# Interface substitutions in a nanobody against molybdopterin synthase

The target is the molybdopterin synthase catalytic subunit from Micrococcales: MAVTRAHPDARIVAVTPDELSVTRHLAAVEDRRCGAIATFVGRIRDHDPGVAGEVSGIEYSAHPDAETVLAGIVESLLGRDGDGRDGGAGGPVIVAVSHRTGSLSVGDVALVACVATAHRALAYEVSRELVERIKAELPVWKKQHAVDGTHHWVGL

The starting binder is a 117-residue nanobody: EVQLVESGGGLVQPGGSLRLSCAASGGTVDYYMSGWFRQAPGKEREFVAAIWLITGLTAYADSVKGRFTISADNSKNTAYLQMNSLKPEDTAVYYCAKIDSQDLTDWGQGTLVTVSS

The site centres on the target's C-terminal region: a helix carrying K135 to E137, the following P139 to K143, and the stretch from H151 to the terminal L156. Initially, binder CDR2 lies against target H63 and A136 to W141, while framework residues F37, F47 and W107 surround target W153. Numbering is sequential along each chain rather than by an antibody scheme.

Structures and outcomes alike are computed rather than measured, each effect coming from a comparison of predicted interfaces.

## 1. W52N + S101G

Binder W52, in CDR2, rests on target P139, V140 and W141, whereas binder S101, in CDR3, has no stable contact. The pair makes the design bind far worse in prediction. No reliable pose emerges. Losing the large indole ring is a plausible cause, although the substitutions are not separated.

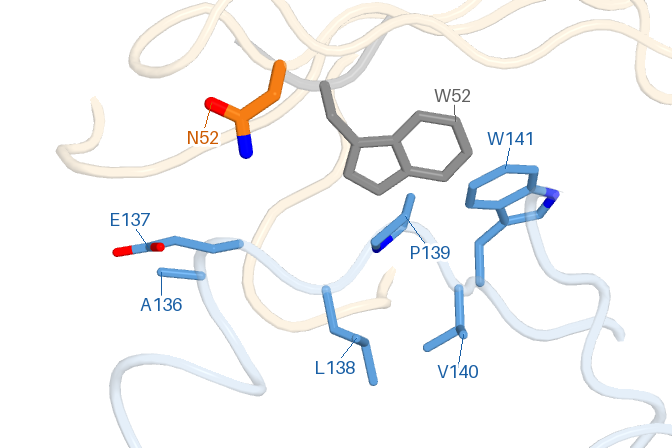
W52N beside target A136 to W141, with the old side chain gray, the new one orange and target residues blue. These views use one predicted model apiece and draw its polar contacts as dashes; the text goes by what most predictions agree on, which may be fewer bonds.

## 2. M33A

Binder M33, in CDR1, makes no consistent contact. Under M33A, predicted affinity goes up, and the substitution is kept. Alanine makes none either, but the pose shifts: binder D100 gains a salt bridge to target K135 and binder S101 a backbone hydrogen bond to target Y60, while binder F37 and E44 leave target W153 and H151. The benefit is probably indirect, with a smaller side chain letting the loops settle differently.

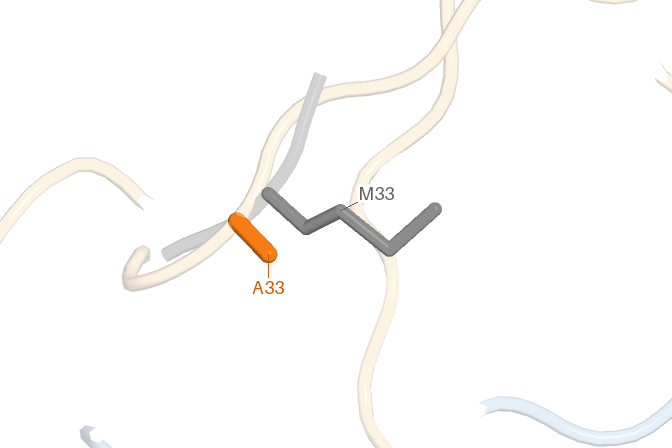
M33A, with no target residue near enough to draw.

## 3. W52H

Histidine replaces the binder tryptophan covering target P139 to W141. W52H makes predicted binding much weaker. The binder can no longer be placed with confidence, suggesting that a smaller, more polar ring cannot cover this hydrophobic patch.

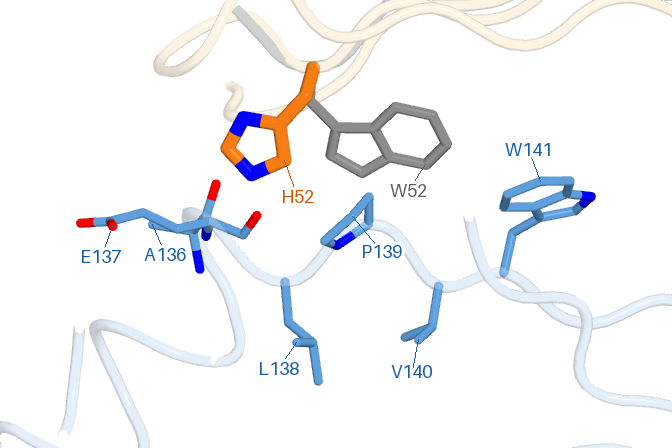
W52H laid onto the earlier design's pose, beside target A136 to W141.

## 4. T105W

Binder T105, in CDR3, has no regular partner on the target. With T105W, the modelled association seems to deteriorate. The tryptophan reaches target V154, G155 and L156, but the pose shifts and the contact changes that came with M33A are reversed. The added packing apparently does not repay that rearrangement.

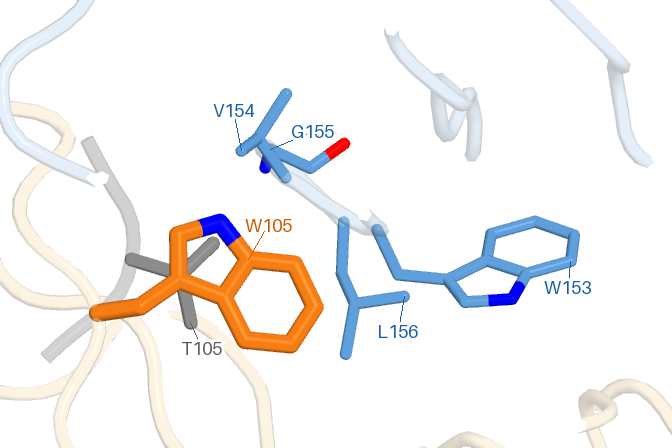
T105W beside target W153 to L156.

## 5. W52F

Phenylalanine replaces binder W52 over target P139 to W141. Given W52F, the design is expected to fall far short of the best design so far. No dependable pose is found. A hydrophobic ring alone seems insufficient, so the size or shape of the indole probably matters.

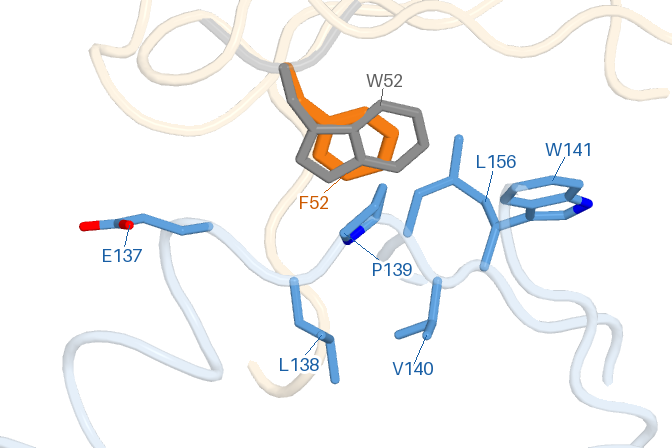
W52F beside target E137 to W141 and L156.

## 6. W52F + T105G

The same replacement over target P139 to W141 is paired with glycine at binder T105, which lacks a stable contact. Together they make the design bind far worse in prediction. Its placement is again uncertain, so any added CDR3 flexibility does not appear to compensate for the missing tryptophan.

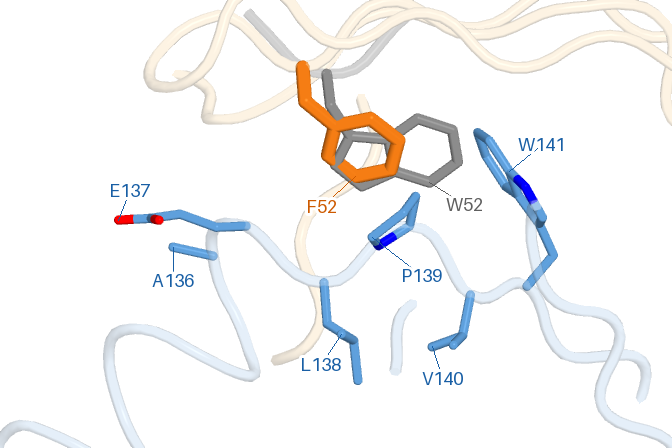
W52F in the paired design, beside target A136 to W141.

## 7. L57A + Q102D

Binder L57, in CDR2, lies against target H63 and P139, and binder Q102 against target K135. Under this pair, predicted affinity drops sharply. No reliable pose remains. Alanine probably removes useful packing, though the new negative charge may also contribute.

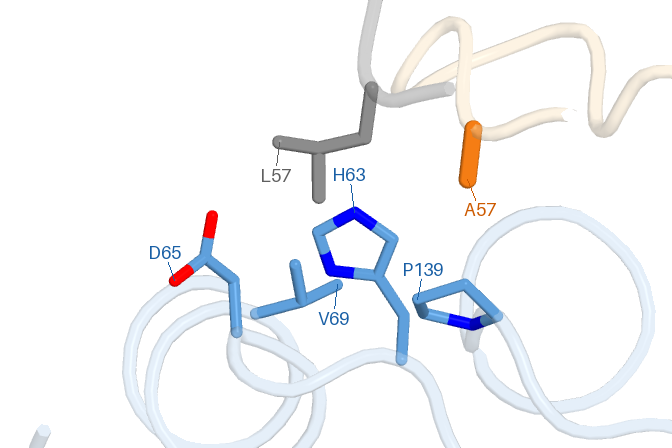
L57A beside target H63, D65, V69 and P139.

## 8. L57V

Here only binder L57, the neighbour of target H63 and P139, changes. L57V makes predicted binding much weaker. The binder again lacks a trustworthy pose. Valine is hydrophobic but, like alanine, shorter than leucine, which suggests that this position needs reach.

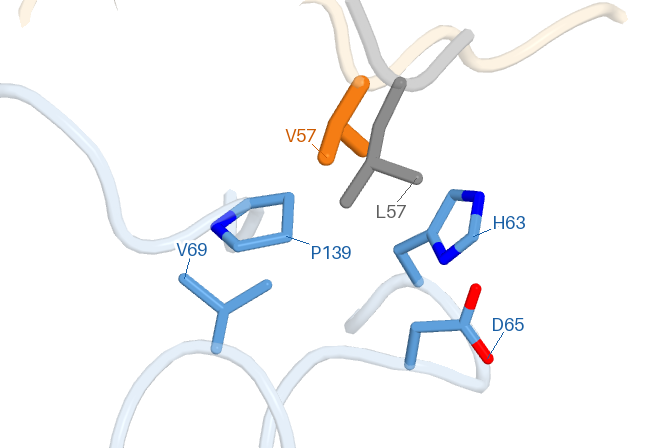
L57V beside target H63, D65, V69 and P139.

## 9. I54R + I99G

In the best design so far, binder I54 touches target E137 and binder I99 touches target W141. With I54R + I99G, the modelled association seems to improve, and both are carried forward.

Binder R54 forms a salt bridge with target E137, despite the nearby positive charge of target R133. Binder G99 has no stable contact, but the pose shifts, bringing binder A33 and F37 onto target L156 and F37 back onto target W153. Charge pairing and freed space may both help, and neither is tested alone.

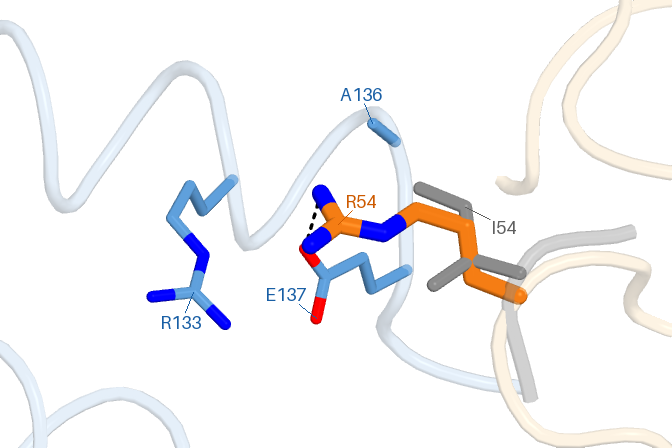
I54R beside target R133, A136 and E137.

## 10. L104I

Binder L104, in CDR3, lies along target V154, G155 and L156. Given L104I, the design is expected to surpass the best design so far by a wide margin, and it takes that place.

Isoleucine keeps those contacts, adds target W153 and forms a backbone-to-backbone hydrogen bond with target V154. Binder R45 and R54 also gain packing on target W153 and A136, respectively. Branching at the β-carbon favors an extended backbone, which may help pairing with the target strand.

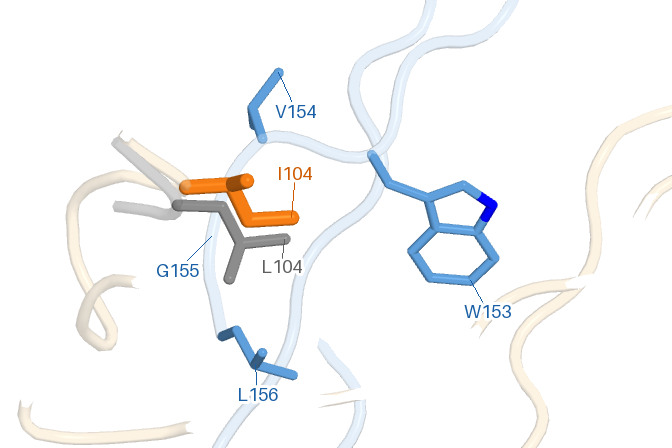
L104I beside target W153 to L156.

## 11. D100Q

Binder D100 forms a salt bridge with target K135 and a backbone hydrogen bond with target L156. D100Q makes the design bind about the same in prediction, and aspartate is retained. Glutamine holds no steady contact, but binder Q102 gains hydrogen bonds to target H99 and K135 and packing on target V140. These may offset the losses.

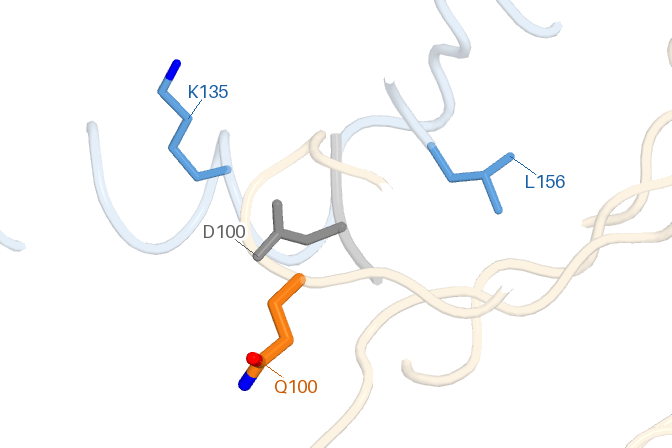
D100Q beside target K135 and L156.

## 12. I104F

Binder I104 spans target W153 to L156 and bonds to the V154 backbone. Under I104F, predicted affinity falls steeply. Phenylalanine touches only target G155 and L156, and the backbone bond moves to G155. Binder W52 and L57 also lose target V140 and P139, respectively, so the ring probably disturbs the wider fit.

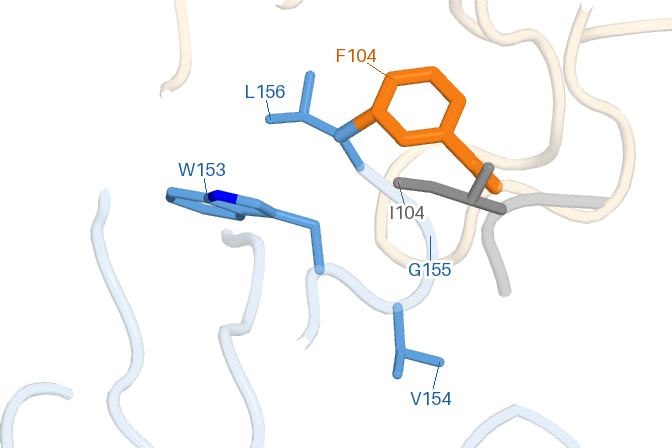
I104F beside target W153 to L156.

## 13. A50W + W52Y

In CDR2, binder A50 touches target L156, and binder W52 covers target P139 to W141. The pair makes predicted binding much weaker. Binder W50 reaches target G155 and L156, while the tyrosine keeps target P139 and bonds to the V140 backbone but loses W141. Crowding near L156 and reduced aromatic coverage could each be responsible.

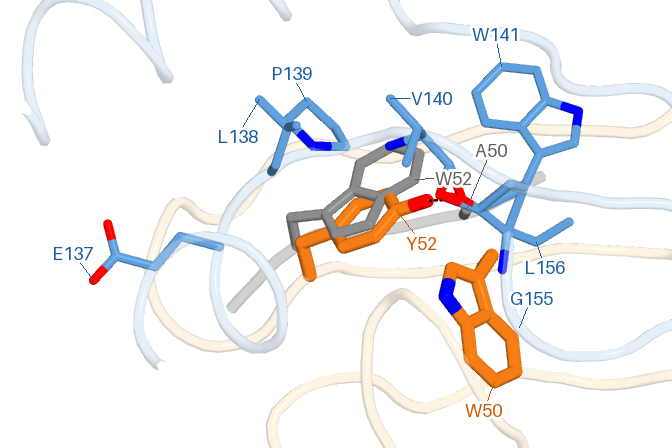
A50W + W52Y beside target E137 to W141, G155 and L156.

## 14. A97V

Binder A97, at the base of CDR3, only grazes target L156. With A97V, the modelled association seems to deteriorate greatly. Valine packs against L156, while binder R45 loses its packing on target W153. These modest changes do not explain so large an effect.

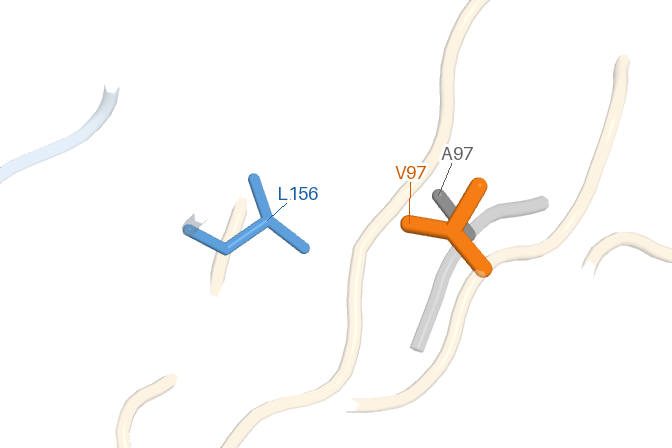
A97V beside target L156.

## 15. G35F

Binder G35, in CDR1, makes marginal contact with target L156. Given G35F, the design is expected to fall short of the best design so far. The ring merely brushes target W141, and the shifted pose costs binder A33 and D100 their contacts with target L156. The bulk may displace the target's terminus.

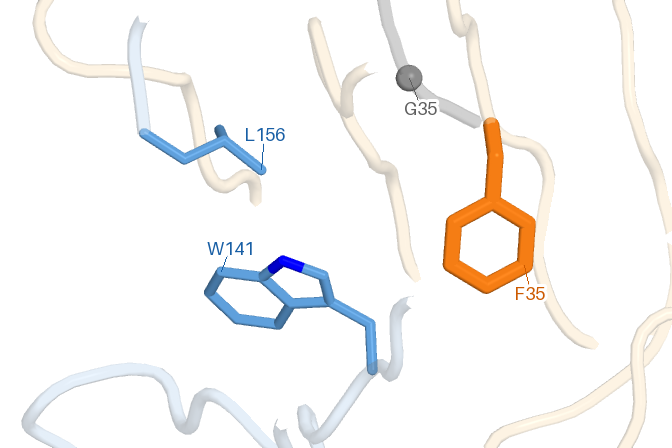
G35F beside target W141 and L156.

## 16. G35S + I104P

Binder G35 skims target L156, while binder I104 holds target W153 to L156. The pair makes the design bind far worse in prediction. The pose shifts, serine has no stable contact, and proline scarcely reaches target G155. Proline lacks an amide hydrogen and restricts the backbone, plausibly breaking the strand pairing, although serine may share the responsibility.

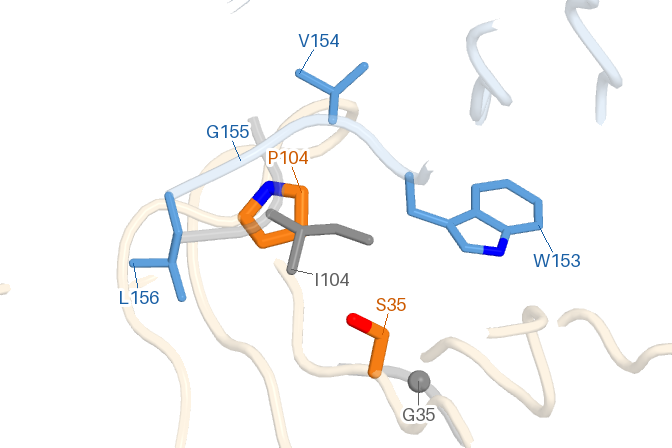
G35S + I104P beside target W153 to L156.

## The final design and its interface

The best design overall carries M33A + I54R + I99G + L104I: EVQLVESGGGLVQPGGSLRLSCAASGGTVDYYASGWFRQAPGKEREFVAAIWLRTGLTAYADSVKGRFTISADNSKNTAYLQMNSLKPEDTAVYYCAKGDSQDITDWGQGTLVTVSS

It is predicted to bind far better than the starting design, with a confidently modelled interface.

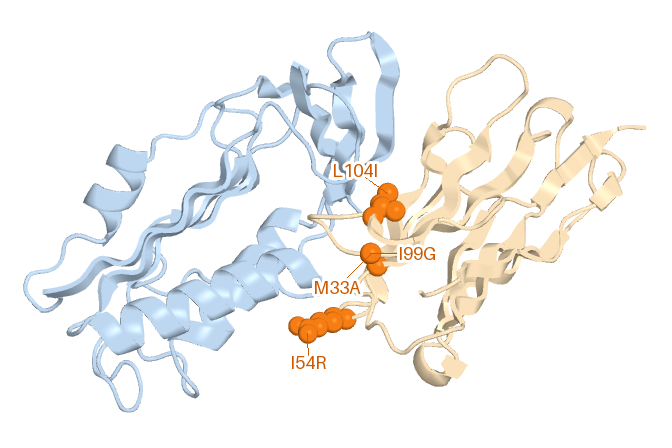
The final complex, with the target pale blue, the binder pale orange and the side chains that differ from the start as orange spheres.

The predictions favor tryptophan at binder position 52 over target P139 to W141, leucine at 57 against target H63 and P139, and isoleucine at 104 along target W153 to L156. Binder F37, R45, F47 and W107 complete the packing around target W153, though none is varied here. Arginine at binder position 54, facing target E137, is favored together with glycine at 99, whereas the salt bridge from binder D100 appears replaceable.

Near target L156, the predictions favor small binder residues: alanine at 33 and 97, glycine at 35 and, less certainly, alanine at 50. They disfavor adding bulk there or at 105, shrinking 52 or 57, and placing phenylalanine, or probably proline, at 104.